# Tuning an antibody against a bacterial anti-sigma factor antagonist

Target, an anti-sigma factor antagonist: MEIKKIDKKKFIIVKVSGRLDASTAPLYEEKCRSFIVEGHNKMIIDLNDLEYISSAGLRSILSIGKKIKSNNGKYLFCNLQPMVSDVFKISGFNAIFPVFNTLEDAIEEI

Starting antibody, with each chain numbered sequentially: VH: EVQLLESGGGVVQPGGSLRLSCAASGFTFRFYAMNWVRQAPGRGLEWVSAISEDEGSTYYADSVKGRFTISRDNSKNTLYLQMNSLRAEDTAVYYCAKNVISVVALLFHDSMDYWGQGTLVTVSS VL: DIVMTQSPLSLPVTPGEPASISCRSSQSLVDSYGNTNLDWYLQKPGQSPQLLIYLASYRDSGVPDRFSGSGSGTDFTLKISRVEAEDVGVYYCMQNFHHLRTFGQGTRLEIK

Predicted starting complex, target first:
Amino acid sequence: MEIKKIDKKKFIIVKVSGRLDASTAPLYEEKCRSFIVEGHNKMIIDLNDLEYISSAGLRSILSIGKKIKSNNGKYLFCNLQPMVSDVFKISGFNAIFPVFNTLEDAIEEI
Amino acid sequence: EVQLLESGGGVVQPGGSLRLSCAASGFTFRFYAMNWVRQAPGRGLEWVSAISEDEGSTYYADSVKGRFTISRDNSKNTLYLQMNSLRAEDTAVYYCAKNVISVVALLFHDSMDYWGQGTLVTVSS
Amino acid sequence: DIVMTQSPLSLPVTPGEPASISCRSSQSLVDSYGNTNLDWYLQKPGQSPQLLIYLASYRDSGVPDRFSGSGSGTDFTLKISRVEAEDVGVYYCMQNFHHLRTFGQGTRLEIK
């Protein structure tokens, strides 16, 4: 799993690639928490290159979402591949986090 | 409707081996972690093993580590338990169980929401 | 590792009366995400176990509202406000903390 931050001054884009599973979820949490410590509470999570997510990955996303919500921030998702989109639907994540088809749509709402 | 059907139980001598299967239907099998839980005759439930959705993570109770191997074939919608070096205390009904994946009030849960009917393993000489 | 202790182990109840089952864990079941990782399962006679309560207090789909779960940390209670004949069976608490799961000994509920 790789994580790339793109700083847009008023928000950041976080690109996550590879797999978000039990072995990689701690890295996702560590990186996103460090971004929050740096003052970034408006995040677009771009999942265009994320091929897989497990229940451990979902827990890590939820953990960061709770932190961002407590800071009155924004936590948006975009570019979900079909498998990841299906997992968001069956888990109920798409009802609690805004999900957009494209990065451009997410930028419009942040 | 979710269905889980265990098979492969039987009578085996101590030190022997058995392979259990659990055929799954009615849900997208590859999205869910799976478990084996056993119940000795007249006794309570004991969790045995779990495997992640993608086979990347496996977990075992201390009582079976090194002797049992959980696996799955997502193309066949089937969960397996390979049991080696069987002992009398392994005598039990073995259930397969499906995790749920759900969020409620910003809390995640993955409890075992569906269970099979079980298959009996008897280890006796 | 986590020991789950239930009481009572046998619970005879008159139909229509309340029932209460206690479960205690050897350590806190609250994880770093704020979940209280305790489930309750019912095994009716001749049947496989079924989920009743998850996260200590949430009823699974289709579970009647006469069942309620409560507690946090290490002490948990399952209550049935009015026991019905269909409630007969063995009730198990289970910790779902981290990746390892352990059950209590079970509480056999019987109608008198």

All structures and binding outcomes here are computed predictions, not measurements.

## 1. What do heavy L106Y and F108W do?

Prediction: The mutant ranks about level with the starting design, which remains the current lead.

Both swaps enlarge side chains in CDR-H3. Tyr106 keeps leucine's contacts with target Leu62, Lys66 and Ile96 and adds Gly65, Lys69 and Phe97. Trp108 also extends its reach, to target Leu62. Meanwhile, light Tyr33 stops packing against target Glu29 and Arg59, which may offset the gains.

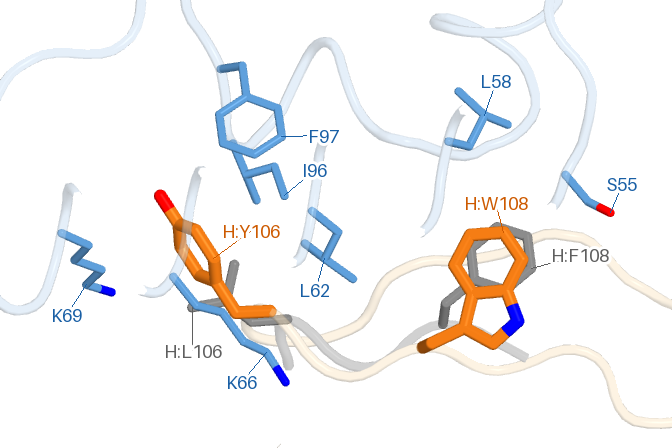
Heavy L106Y and F108W near target Leu58, Leu62, Lys66 and Phe97, with old side chains gray, new ones orange and target residues blue. Throughout, dashed lines are the polar contacts of just the one model drawn; the text counts only contacts that most of the models share.

## 2. How do heavy S102L and F108L fare?

Prediction: This pair is predicted to bind better and becomes the current lead.

In CDR-H3, Ser102 only grazes target Ser91, whereas leucine rests against it. Leu108 keeps the phenylalanine's contacts with target Ser55 and Arg59 but gives up Leu58. The added packing at 102 may help, though the swaps' effects can't be separated.

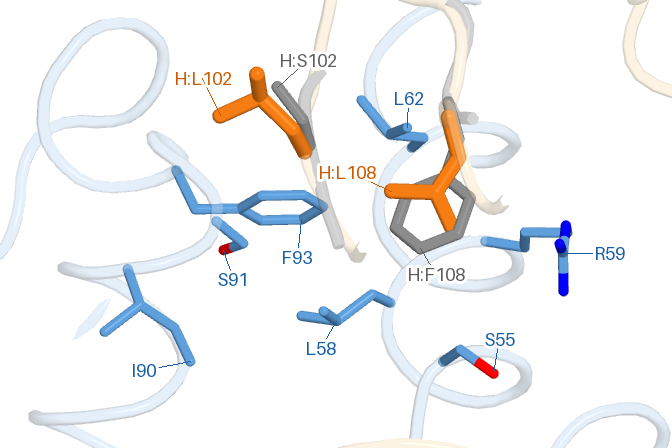
Heavy S102L and F108L with target Ser55, Leu58, Arg59 and Ser91.

## 3. What happens with heavy E53H and L108W?

Prediction: The mutant ranks far worse than the current lead.

No reliable bound structure emerges. In the lead, Glu53 of CDR-H2 hydrogen-bonds to both the backbone and side chain of target Ser55, a grip histidine may struggle to copy. Tryptophan was tolerated at 108 in mutant 1, so suspicion leans toward position 53.

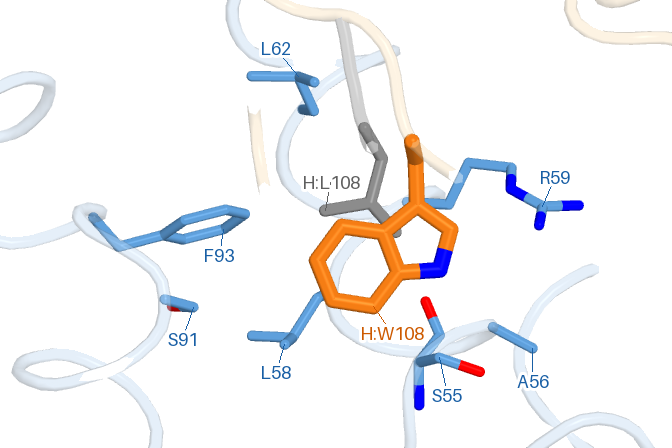
Heavy L108W with target Ser55, Leu58, Arg59 and Leu62.

## 4. Where do heavy L102Q and L106Y land?

Prediction: Predicted affinity is about the same, so the current lead stays.

Gln102 only brushes target Ile90 and Ser91, where leucine packed against Ser91. Tyr106 trades a backbone hydrogen bond to target Lys66 for wider packing over Lys69, Ile96 and Phe97. The swaps may cancel out, or each may matter little.

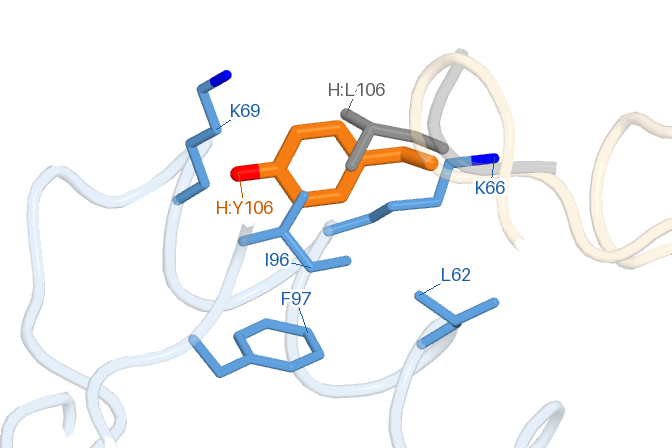
Heavy L106Y beside target Lys66, Lys69, Ile96 and Phe97.

## 5. What about heavy E53R with L102A?

Prediction: This mutant is predicted to bind worse, and neither swap is kept.

Arg53 lies against target Tyr52 and hydrogen-bonds to the Ile53 backbone, abandoning glutamate's bonds to Ser55. Arginine's side chain donates hydrogen bonds where glutamate's accepts them, which probably explains the change of partners. Ala102 also loosens the contact with target Ser91.

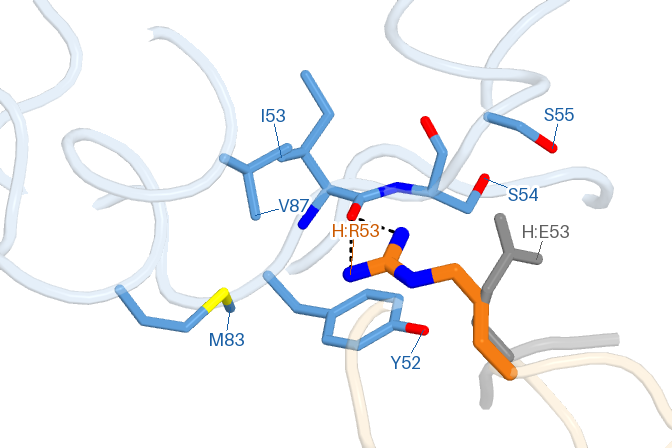
Heavy E53R near target Tyr52, Ile53, Ser54 and Ser55.

## 6. How do heavy D54K and I101Y compare?

Prediction: The pair ranks far worse than the current lead.

Asp54 in CDR-H2 forms a salt bridge with target Arg19, although it also sits near the negative Asp21. Lysine turns that bridge into a meeting of positive charges, a likely penalty. In CDR-H3, Tyr101 keeps isoleucine's contact with target Ser55 but loses Leu58.

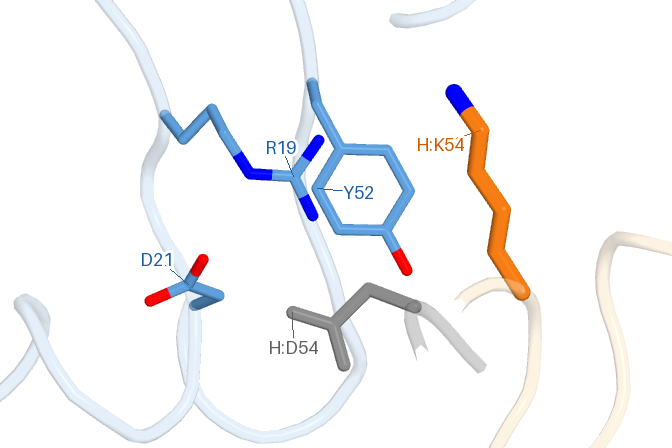
Heavy D54K with target Arg19, Asp21 and Tyr52.

## 7. What comes of heavy R30F and E53S?

Prediction: Predicted affinity is lower, so the current lead holds.

Arg30 in CDR-H1 just grazes target Met83, and phenylalanine finds no lasting partner there. Ser53 hydrogen-bonds to target Tyr52 instead of Ser55, perhaps because it is too short to stand in for glutamate. Heavy Phe31 also slips off target Met83 and Val87, and new CDR-H3 contacts apparently don't compensate.

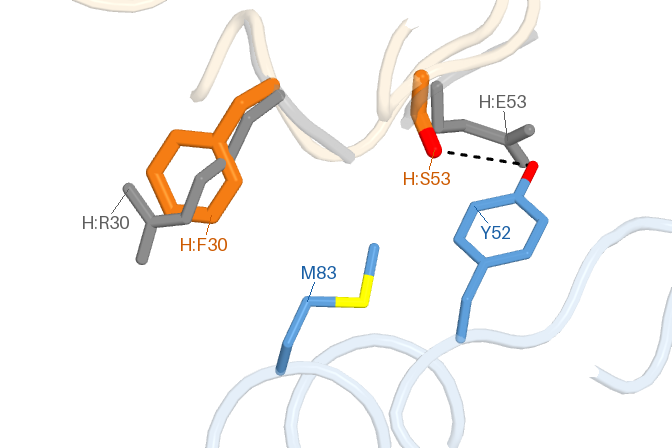
Heavy R30F and E53S with target Tyr52 and Met83, the old binder overlaid on the new pose.

## 8. What do heavy S57R and L108Y change?

Prediction: The mutant ranks worse and is set aside.

Arg57 in CDR-H2 reaches target Ala22, which serine hardly touched. Tyr108 keeps target Arg59 but loses Ser55, and light Tyr33 stops packing against target Glu29. Those losses may outweigh the gain. Size alone is a weak explanation, since 108 has already accommodated large rings.

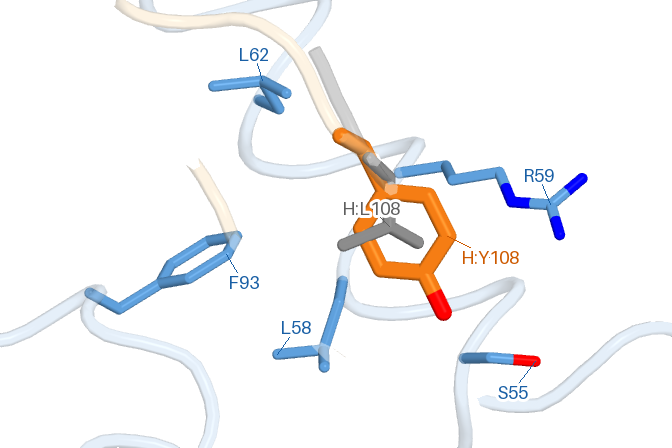
Heavy L108Y near target Ser55, Leu58 and Arg59.

## 9. How do heavy L108S and D110N play out?

Prediction: They rank far worse, and the current lead is unchanged.

The complex can't be modelled with confidence. In the lead, Leu108 packs against target Ser55 and Arg59, while Asp110, also in CDR-H3, forms a salt bridge with Arg59. Serine removes most of the nonpolar surface and asparagine removes the charge, so either or both could be responsible.

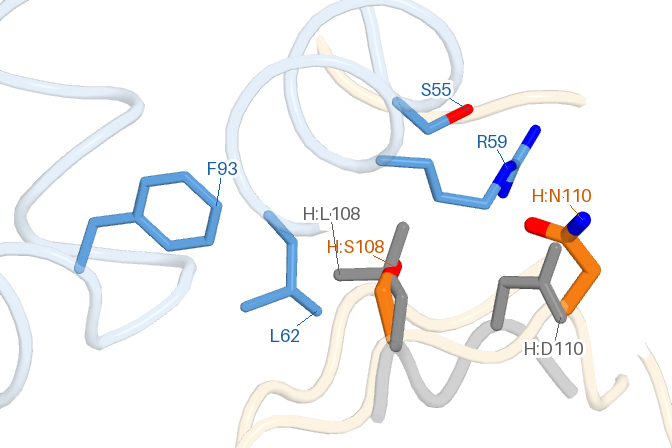
Heavy L108S and D110N with target Ser55 and Arg59.

## 10. What follows from heavy D110L and light V30L?

Prediction: This mutant is predicted to bind better and takes over as the current lead.

Leu110 gives up the salt bridge to target Arg59 and packs against Ser55. Burying a charge costs favorable contacts with water, so nonpolar packing may be the better bargain here. Position 30 in CDR-L1 has no stable target contact with either side chain, though an indirect effect is possible. With the bridge dispensable, Ser108 looks the likelier problem in mutant 9.

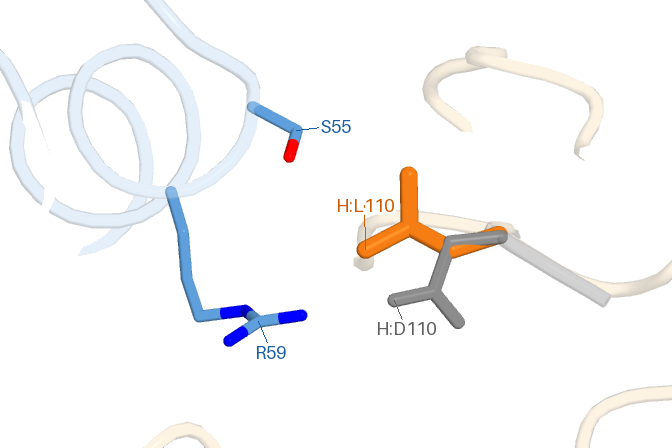
Heavy D110L beside target Ser55 and Arg59.

## 11. What is the effect of heavy L106V and L107R?

Prediction: Predicted affinity is far lower, and both swaps are dropped.

Leu106 packs against target Phe97, but the shorter valine only skims Leu62 and Lys66. Next door, Arg107 loses leucine's faint touch on target Leu62, and heavy Ile101 comes away from target Ile90. Valine may lack the reach for this patch, and added positive charge may be unwelcome near the target's lysines.

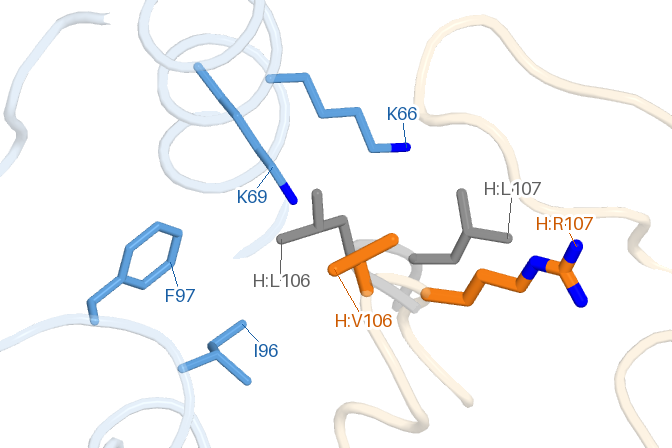
Heavy L106V and L107R near target Lys66, Lys69, Ile96 and Phe97.

## 12. Where do heavy F31Y and E55L leave things?

Prediction: The pair ranks far better and becomes the current lead.

In CDR-H1, Tyr31 keeps phenylalanine's packing on target Met83 and Asp86, lets go of Val87 and Ile90, and gains a hydrogen bond to Asp86, a natural partner for a hydroxyl. In CDR-H2, Glu55 had no stable contact, while leucine lightly touches target Asp21, Ala22 and Ser23.

Removing a negative charge near target Asp21 may let this loop settle closer. Heavy Asp54 now packs against Asp21 and exchanges its Arg19 salt bridge for a backbone hydrogen bond, and heavy Glu53 adds a backbone bond to target Tyr52. Heavy Ile101 loosens from target Leu58 and Ile90. Neither swap can claim the gain alone.

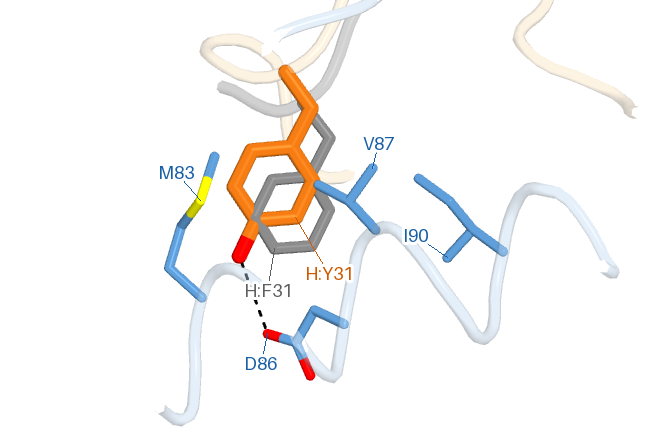
Heavy F31Y with target Met83, Asp86, Val87 and Ile90.

## 13. How do heavy E53R and L108F perform?

Prediction: The mutant is predicted to bind far worse than the current lead.

It yields no dependable pose. Phe108 was workable in the starting design, so the likelier cause is losing Glu53, with its hydrogen bonds to target Ser55. Every mutant replacing that glutamate has ranked worse, though always with a second swap.

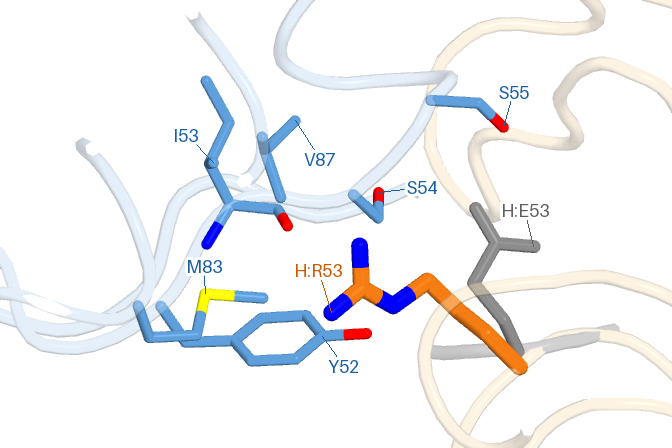
Heavy E53R near target Tyr52, Ser54 and Ser55, the mutant overlaid on the earlier design's pose.

## 14. What do heavy I101H and L106Q bring?

Prediction: These swaps rank far worse and aren't carried forward.

His101 makes firmer contact than isoleucine did, packing against target Leu58 and forming a backbone hydrogen bond to Ser91. But Leu106 now nestles among target Leu62, Lys66, Lys69, Ile96 and Phe97, and glutamine hardly engages them. A polar amide probably suits this oily patch poorly. Heavy Asp54 also loses its hydrogen bonds to target Arg19, Ala22 and Ser54.

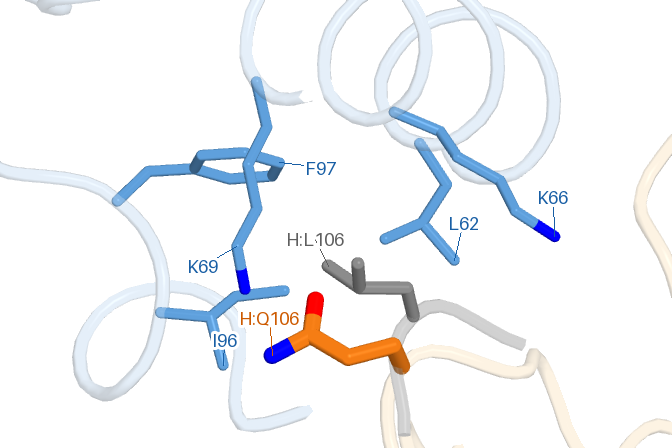
Heavy L106Q among target Leu62, Lys66, Lys69, Ile96 and Phe97.

## 15. What happens with heavy L110E and light H98N?

Prediction: Predicted affinity is lower, leaving the current lead in place.

Glu110 replaces leucine's packing with a hydrogen bond to target Ser55 and a salt bridge to Arg59. Position 98 in CDR-L3 makes no steady target contact before or after. Heavy Asp54, however, loses its bonds to target Arg19 and Ala22 and faces repulsion from Asp21. Together with mutant 10, this suggests leucine suits 110 better than an acid does.

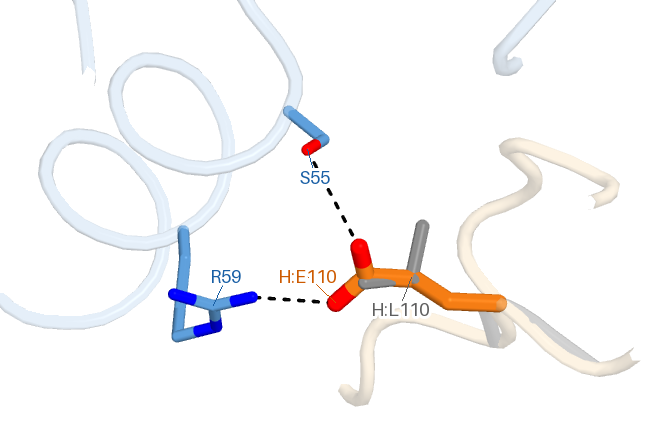
Heavy L110E beside target Ser55 and Arg59.

## 16. How do heavy D54E and L106P turn out?

Prediction: This mutant ranks far worse, and the current lead stands.

Glu54 keeps the charge but retains only the packing on target Tyr52, losing the bonds to Arg19, Ala22 and Ser54. One extra carbon may spoil the fit. Pro106 merely grazes target Leu62, and its rigid ring may reshape the loop. Light Tyr33 also loses its backbone bond to target Lys66.

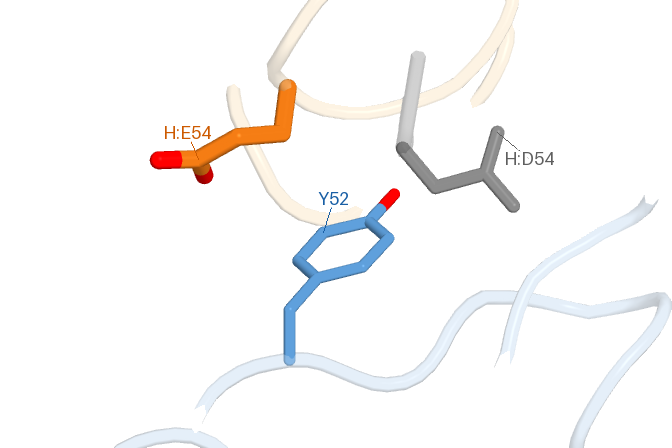
Heavy D54E with target Tyr52, the old binder overlaid on the new pose.

## What does this target want from a binder?

Mutant 12 is the best design overall, carrying heavy F31Y, E55L, S102L, F108L and D110L, plus light V30L. It is predicted to bind far better than the start, with a confidently modelled interface.

Final sequence: VH: EVQLLESGGGVVQPGGSLRLSCAASGFTFRYYAMNWVRQAPGRGLEWVSAISEDLGSTYYADSVKGRFTISRDNSKNTLYLQMNSLRAEDTAVYYCAKNVILVVALLLHLSMDYWGQGTLVTVSS VL: DIVMTQSPLSLPVTPGEPASISCRSSQSLLDSYGNTNLDWYLQKPGQSPQLLIYLASYRDSGVPDRFSGSGSGTDFTLKISRVEAEDVGVYYCMQNFHHLRTFGQGTRLEIK

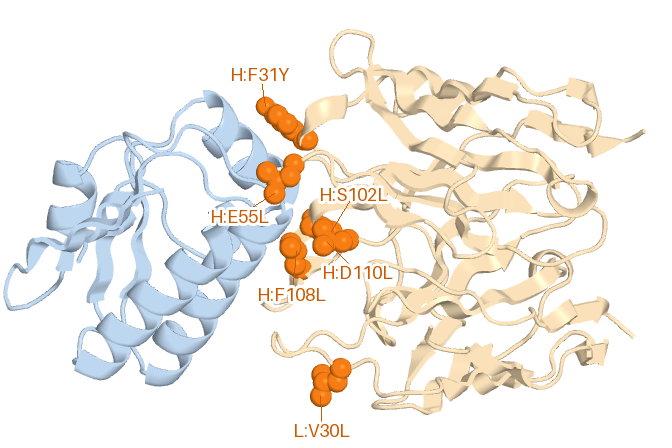
The final complex, with the target pale blue, the binder pale orange and the changed side chains as orange spheres.

Because swaps came in pairs, preferences at single positions are inferences. In CDR-H2, the predictions favor Glu53 bonding to target Ser55 and the short Asp54 fitting among target Arg19, Ala22 and Ser54, with a nonpolar neighbor at heavy 55. In CDR-H1, they favor Tyr31 bonding to target Asp86.

In CDR-H3, they favor hydrophobic side chains: leucine or tyrosine at 106 for the patch around target Ile96 and Phe97, and leucines at 108 and 110 beside target Ser55. Some contacts come from residues never swapped. Heavy Val103 packs on target Leu62, Phe93 and Ile96 and pairs backbones with Ser91, heavy Tyr32 rests on target Ile90, and light Tyr33 hydrogen-bonds to target Glu29 and Lys66.

The predictions argue against replacing heavy Glu53 or Asp54, especially with a positive charge, and against valine, glutamine or proline at heavy 106. They also disfavor serine at heavy 108, and trading the leucine at heavy 110 for a salt bridge to target Arg59.